Editing a minibinder against S-adenosylmethionine decarboxylase proenzyme

An arginine on a helix of the target, bacterial S-adenosylmethionine decarboxylase proenzyme, flanks a site made mostly of a single β-strand. The starting design, a 93-residue minibinder, lays its third strand alongside that one and pairs with it through backbone hydrogen bonds. The structures and binding effects described here are all model predictions, and experiments might show something different.

Target sequence: MKSLGRHVIVELWGCQNIDSLQAVEEAIRDAVAATNATLRDLQVFPWEPYNGVSGIAILSESHLSIHTWPELGYAAVDVFTCGEHTNPEAAIPVLRERFRPQRMEVMQVSRGMIVD

Starting binder: GSFSLRADPENGITLSAPLEGGYKMIVIYVPDKTDEQYELLEEILEEVAERAESEDEFAEILEEAAEEAGEEAEELLAEYRDDIVDALESLFQ

Predicted starting complex, target first:
């Protein structure tokens, strides 16, 4: 049984550095690099009044997205990549280092399961 | 067992379980403990994990395991008790 891609969904609670557009953009770039995926485009947008950040990275292999709630210390991240050369789980230690969460919840699922 | 519950200096308290086609993992940051304190946590959490396979009163399980291990265990777990119970409930819901 093989899958077309792996999807890593991360809840980060008690975070730091999630109210800065630059800090979030840098974290995304580092996280993408860690997965060995190829970044094609990156858009980030700040929200009033707490400087929450929405971000989307379009990859040759799919995507990484983030939305932050600085007022709650919470960030929601998902990383979906295809191809045997990528490892979306490699984003996890980067996000942990960059955002320093007190608690992290990770769910990983394989998507596009092909039954032989 | 059907899941793993561990404690160590690098990862803190880590709860993980398989899912169909994947896994779920919860990490609680636990800084600034001695190696002996992490070992005590690990022993208590292994007992909790074993009981949680068949029982669902996680707060009682944790309290009983800590009481059996003594006052140092109770003090060590007090800070993380609610987080551990919430993680177990999240995993088994």
């Amino acid at each position: 049984m093989k899958s077309l891609g792996r999807h890593v969904i991360v809840e980060l609670w008690g975070c730091q550095n999630i109210d800065s557009l630059q800090a979030v953009e840098e974290a995304i770039r580092d996280a993408v690099a860690a997965t060995n995926a190829t970044l094609r485009d990156l858009q980030v947008f700040p929200w009033e009044p707490y400087n929450g950040v929405s971000g989307i990275a379009i990859l040759s292999e799919s995507h990484l997205s983030i939305h932050t709630w600085p007022e709650l210390g919470y960030a929601a991240v998902d990383v979906f990549t295809c191809g045997e050369h990528t490892n979306p789980e490699a984003a996890i230690p980067v996000l942990r280092e960059r955002f320093r969460p007190q608690r992290m919840e990770v769910m990983q699922v394989s998507r596009g399961m092909i039954v032989d | 067992g059907s899941f793993s519950l561990r404690a160590d200096p690098e990862n803190g308290i880590t709860l993980s379980a398989p899912l169909e086609g994947g896994y779920k993992m919860i990490v609680i940051y636990v800084p600034d403990k001695t190696d002996e304190q992490y070992e005590l946590l690990e022993e208590i959490l292994e007992e909790v994990a074993e009981r949680a396979e068949s029982e669902d009163e996680f707060a009682e399980i944790l309290e009983e395991a800590a009481e059996e291990a003594g006052e140092e265990a109770e003090e060590l777990l007090a800070e993380y008790r609610d987080d551990i119970v919430d993680a177990l409930e999240s995993l088994f819901q």

Each mutant is compared with its parent, the best design at that point.

1. Where alanine in place of Glu10 is combined with leucine in place of Met25, the binder's predicted affinity is about preserved. Loop position 10 loses its backbone hydrogen bond to target Arg96. In the third strand, Leu25 still pairs with target Val106 but lacks methionine's side-chain packing. Elsewhere, the backbone of binder Asn11 bonds to Arg96 and binder Asp86 forms a salt bridge with target Arg103, which may offset the losses. Neither edit is kept.

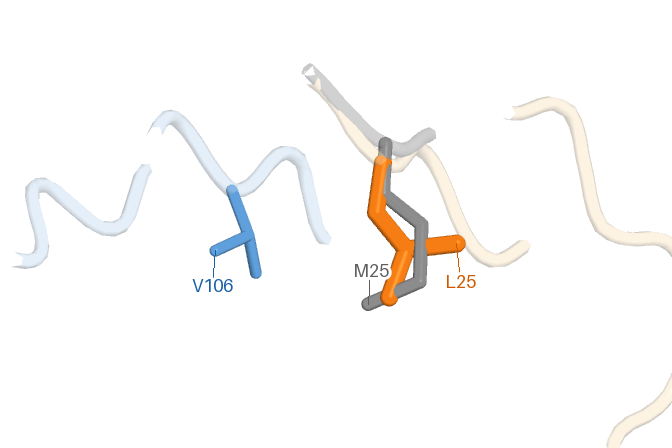
Leucine in place of Met25 near target Val106, with the old side chain gray, the new one orange and the target residue blue. Only one of the repeated predictions is pictured each time, with dashes for its possible hydrogen bonds; the text follows the consensus of the predictions, so the two can differ.

2. Introducing arginine in place of Ile26 decreases the binder's predicted affinity for the target. In the parent, this third-strand isoleucine lies against target Arg103 and Glu105, charged residues whose hydrocarbon stems can support a nonpolar neighbor. Arginine might pair with the glutamate, but it also brings a like charge toward Arg103 and gives up a strand-favoring branched shape. The mutant cannot be placed reliably on the target, so these causes are inferences. Ile26 stays.

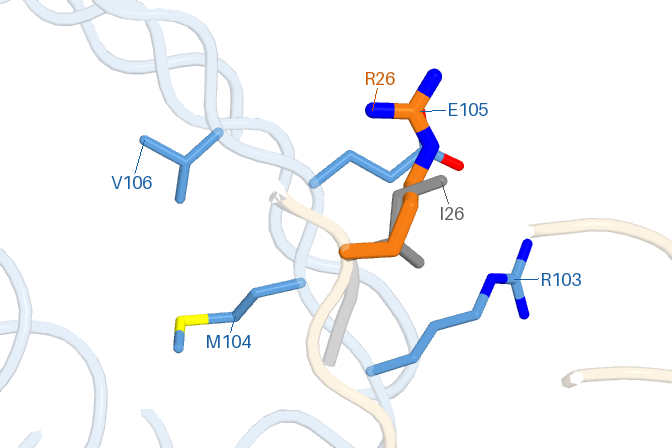
Arginine in place of Ile26, with target Arg103, Met104, Glu105 and Val106.

3. The effect of proline in place of Gly22, together with valine in place of Ile28, on predicted binding is strongly detrimental. Gly22, in the loop before the third strand, only grazes target Gln108 and Val109, while Ile28, within the strand, grazes target Gln102. The mutant has no dependable bound model. Proline may forbid a backbone shape that glycine allows, although neither edit is tested alone. Both are dropped.

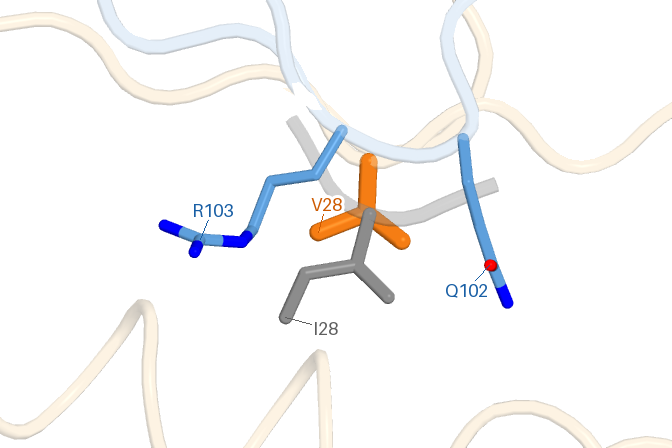
Valine in place of Ile28, near target Gln102 and Arg103.

4. If threonine goes in place of Tyr23, the parent is expected to be the better binder. Tyr23, at the start of the third strand, pairs its backbone with target Gln108, rests against both Gln108 and the target's helical Glu89, and hydrogen bonds to that glutamate. Threonine suits strands and has a hydroxyl, but is probably too short to span the same distance. The mutant's position on the target is uncertain, and Tyr23 stays.

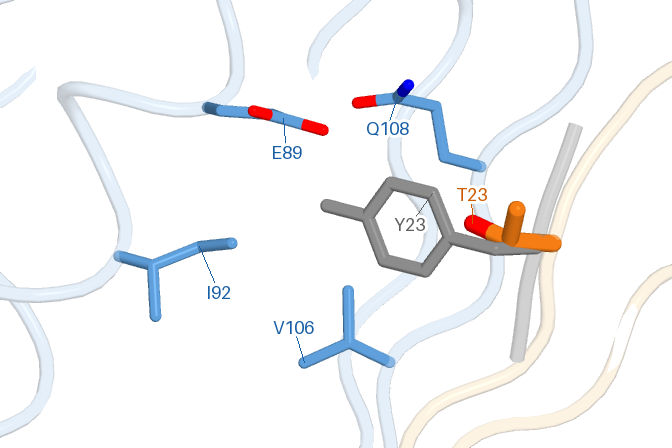
Threonine in place of Tyr23, with target Glu89, Ile92, Val106 and Gln108.

5. Where the binder has leucine in place of Asn11 and phenylalanine in place of Thr14, its modelled affinity holds roughly steady. Both positions are in the second strand. Asn11 only brushes target Arg96 in the parent, whereas Leu11 hydrogen bonds to it through the backbone, which requires no polar side chain. Position 14 has no lasting contact with the target in either form. The parent is retained.

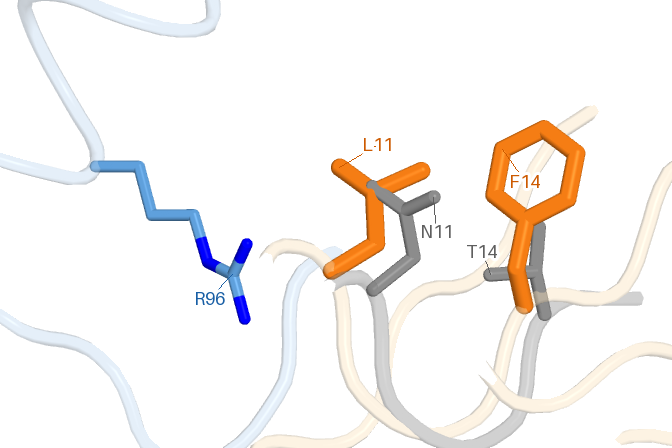
Leucine in place of Asn11 and phenylalanine in place of Thr14, with target Arg96.

6. Introducing glutamine in place of Tyr23 lowers the computed affinity. Glutamine is longer than threonine and could in principle donate a hydrogen bond to target Glu89, yet no trustworthy bound arrangement emerges. This suggests that a polar tip is not enough, and that tyrosine's rigid ring, lying against target Glu89 and Gln108, also matters. The edit is discarded.

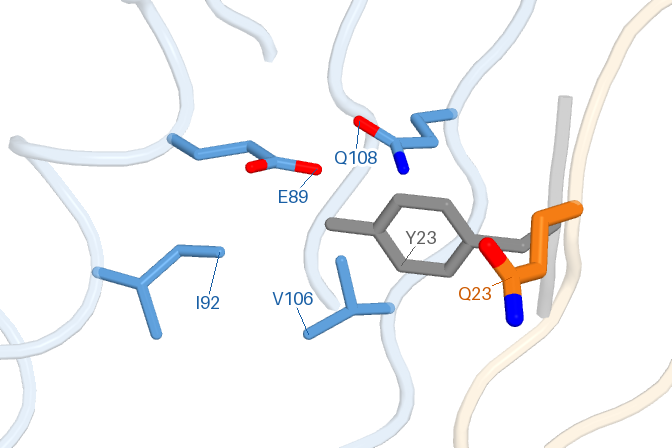
Glutamine in place of Tyr23, with target Glu89, Ile92, Val106 and Gln108.

7. The effect of valine in place of Lys24 on predicted binding is about neutral. This third-strand lysine makes only glancing contact with target Glu105, Val106 and Met107, and valine just skims the latter two, so there seems to be little at stake in this parent. The backbone bond from binder Asn11 to target Arg96 appears again without evident benefit. Lys24 stays.

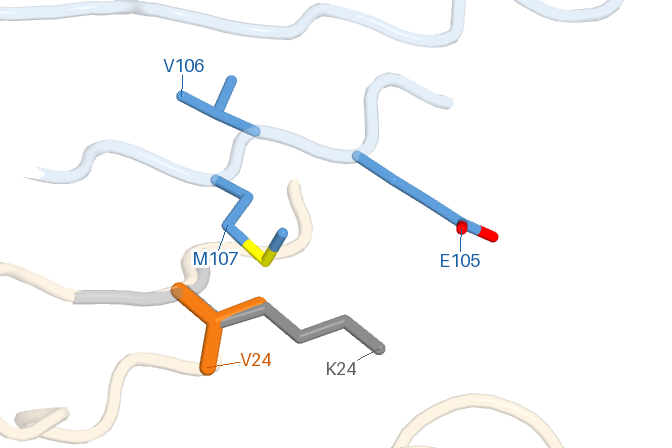
Valine in place of Lys24, beside target Glu105, Val106 and Met107.

8. If threonine goes in place of Tyr29, the parent is predicted to be outperformed. Tyr29, in the loop just past the third strand, sits against target Gln102 and bonds to it through the binder's backbone. Threonine keeps the packing and backbone pairing, and adds side-chain hydrogen bonds to the backbone of target Pro101 and Gln102. A hydroxyl held close to the main chain probably secures this end of the paired strands. Elsewhere, binder Asn11 gains its bond to target Arg96, and binder Leu19 loses its packing with target Met107. This mutant becomes the parent.

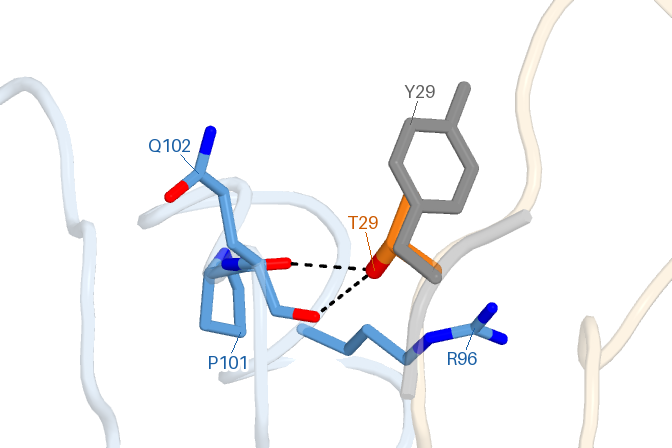
Threonine in place of Tyr29, with target Arg96, Pro101 and Gln102.

9. Where isoleucine stands in place of Val27, the binder's expected affinity is essentially preserved. Both residues pair with the backbone of target Met104 and nestle against that residue. The larger isoleucine also reaches target Arg96, and binder Leu19 regains contact with target Met107. This third-strand position apparently has room for an extra carbon but gains little from it. Val27 stays.

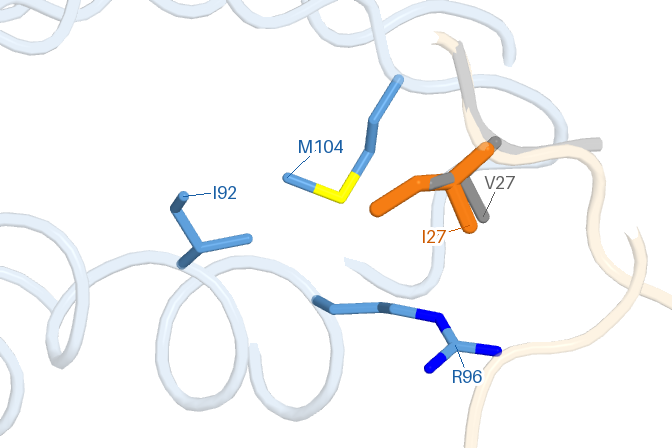
Isoleucine in place of Val27, with target Ile92, Arg96 and Met104.

10. Introducing threonine in place of Lys24 leaves the predicted affinity about unchanged. Lysine lightly touches target Val106 and Met107, while threonine hydrogen bonds to the Val106 backbone. Binder Leu19 again settles against Met107. The new bond may merely replace one with water, which would bring little net gain. The edit is not carried forward.

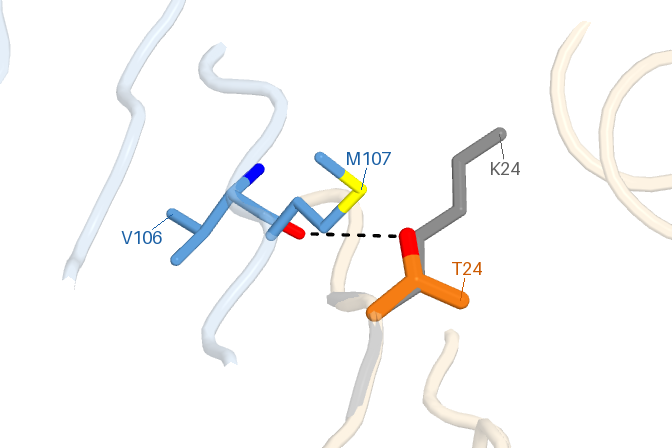
Threonine in place of Lys24, beside target Val106 and Met107.

11. The effect of isoleucine in place of Tyr23, along with arginine in place of Ile26, on modelled binding is severely detrimental. In the parent, Tyr23 engages target Glu89 and Gln108, and Ile26 leans on target Glu105. The mutant yields no reliable complex. Isoleucine has neither tyrosine's ring nor its hydroxyl, and Arg26 is unfavorable alone in mutant 2, so both edits plausibly contribute. The parent is unchanged.

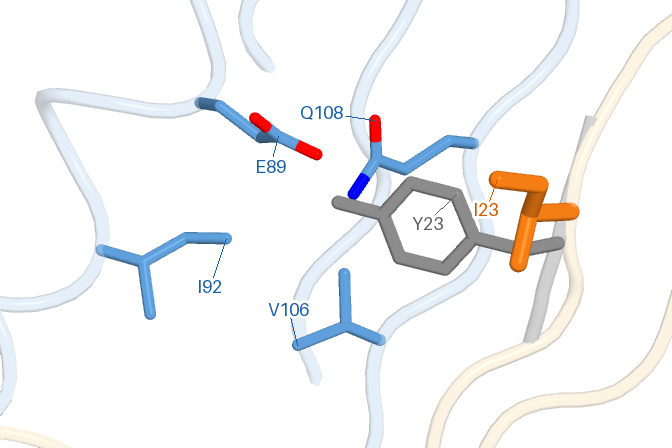
Isoleucine in place of Tyr23, with target Glu89, Ile92, Val106 and Gln108.

12. If phenylalanine goes in place of Leu88, the mutant is expected to bind better than the parent. Position 88, in the binder's third helix, has no persistent target contact before or after, so direct contacts do not explain the gain. Nearby, binder Asp86 forms a salt bridge with target Arg103, and farther along the interface binder Leu19 meets target Met107. The larger side chain may adjust the binder's own packing, though both contacts also arise in neutral mutants. Phe88 joins Thr29 in the parent.

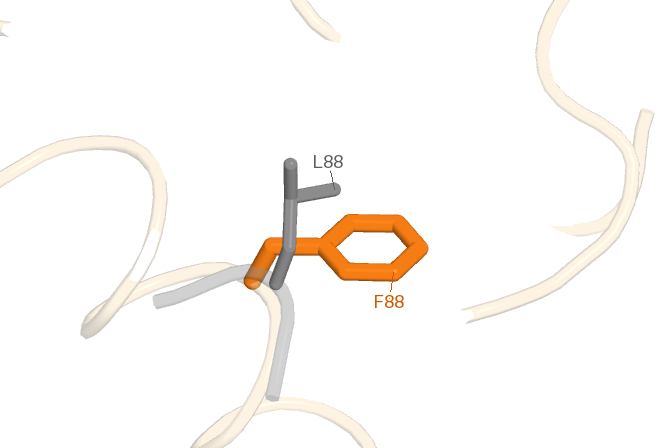
Phenylalanine in place of binder Leu88, with no target residue close enough to be drawn.

13. Where isoleucine in place of Leu19 accompanies valine in place of Ile26, the binder's predicted affinity climbs. Loop residue 19 still lies against target Met107, and residue 26 against target Arg103 and Glu105, while the salt bridge from binder Asp86 to Arg103 disappears. A closer fit to the same partners is possible, but the contacts show no clear cause and neither edit can be credited alone. Both pass into the new parent.

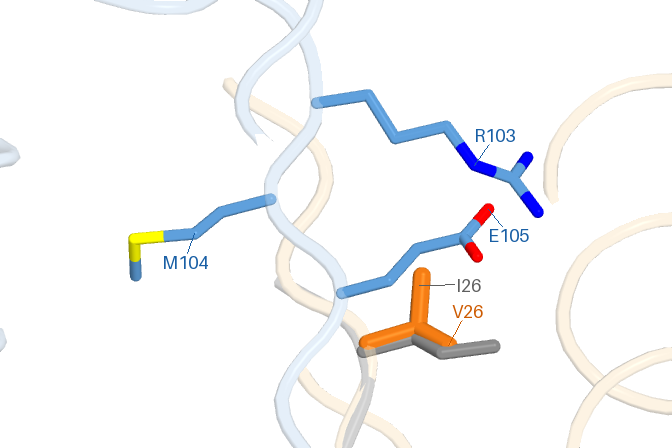
Valine in place of Ile26, with target Arg103, Met104 and Glu105.

14. Introducing phenylalanine in place of Val26 decreases the computed affinity. Valine contacts both target Arg103 and Glu105, whereas the ring keeps only Glu105. Taken with the arginine result, this suggests that the position suits a compact, β-branched side chain, one that forks next to the backbone, and that being nonpolar is not sufficient. Val26 stays.

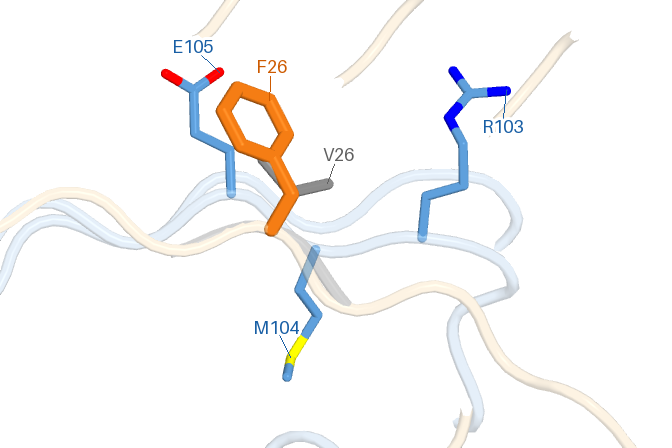
Phenylalanine in place of Val26, with target Arg103, Met104 and Glu105.

15. The effect of isoleucine in place of Lys24 on predicted binding is detrimental. In this parent, lysine rests against target Met107, and isoleucine does likewise. The backbone bond from binder Asn11 to target Arg96 is lost, but gaining it brings no clear benefit in mutant 7. Since valine and threonine, also β-branched, are tolerated here in earlier parents, neither branching nor loss of charge is a sufficient explanation. The cause remains unclear, and Lys24 is retained.

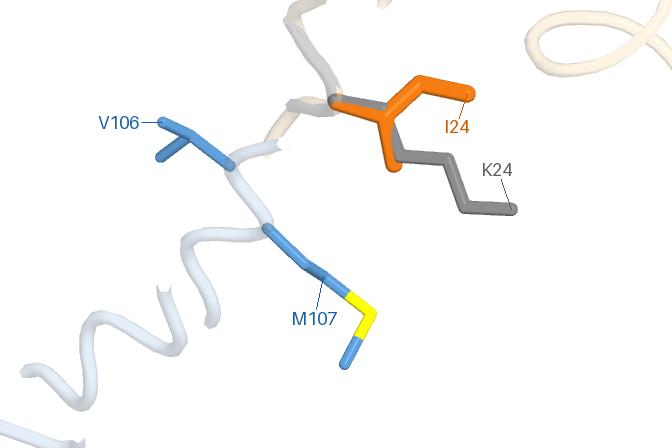
Isoleucine in place of Lys24, beside target Val106 and Met107.

16. If serine goes in place of Asp8, the parent is predicted to be roughly matched as a binder. Neither residue at this first-strand position stays in touch with the target. Binder Asn11 again loses its bond to target Arg96, this time at no apparent cost, which suggests that the bond matters little. Asp8 stays.

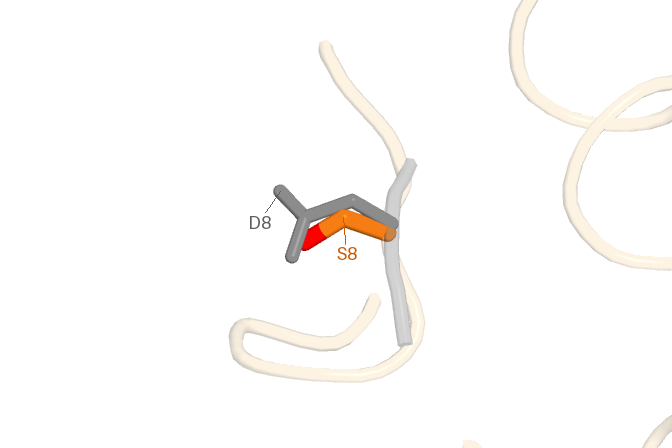
Serine in place of binder Asp8, with no target residue close enough to be drawn.

The best design overall is mutant 13, which carries Ile19, Val26, Thr29 and Phe88. It is predicted to bind far better than the starting design, and its interface is modelled with confidence.

Final binder: GSFSLRADPENGITLSAPIEGGYKMVVITVPDKTDEQYELLEEILEEVAERAESEDEFAEILEEAAEEAGEEAEELLAEYRDDIVDAFESLFQ

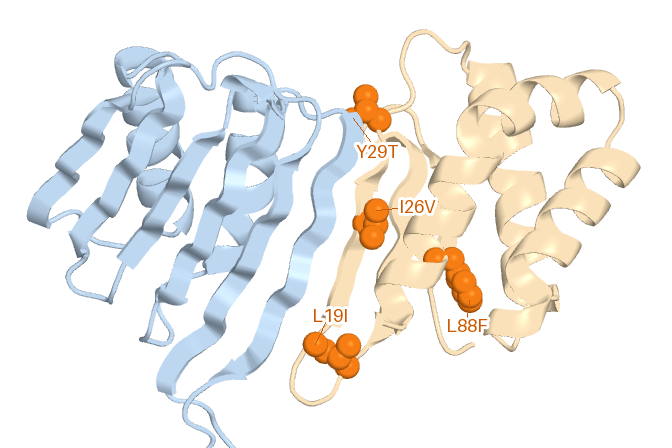
The whole final complex, with the target pale blue, the binder pale orange and the side chains that differ from the start shown as orange spheres.

The predictions favor a binder that pairs along the target's strand, with binder Gly21, Tyr23, Met25, Val27 and Thr29 bonded backbone to backbone with target Ser110, Gln108, Val106, Met104 and Gln102, respectively. Near one end they favor tyrosine at binder position 23, whose ring and hydroxyl reach target Glu89. At the other they favor threonine at 29, whose short side chain bonds to the target's backbone. Between these, position 26 does best with a compact, branched, nonpolar residue against target Arg103 and Glu105, and position 27 accepts valine or isoleucine against target Met104.

The best design also sets binder Met25 against target Val106, and binder Ile19 and Lys24 against target Met107, while its Phe88 seems to help indirectly. The predictions argue against threonine or glutamine at binder position 23, arginine or phenylalanine at 26, and isoleucine at 24. They argue most strongly against two combinations in the binder, Pro22 with Val28 and Ile23 with Arg26.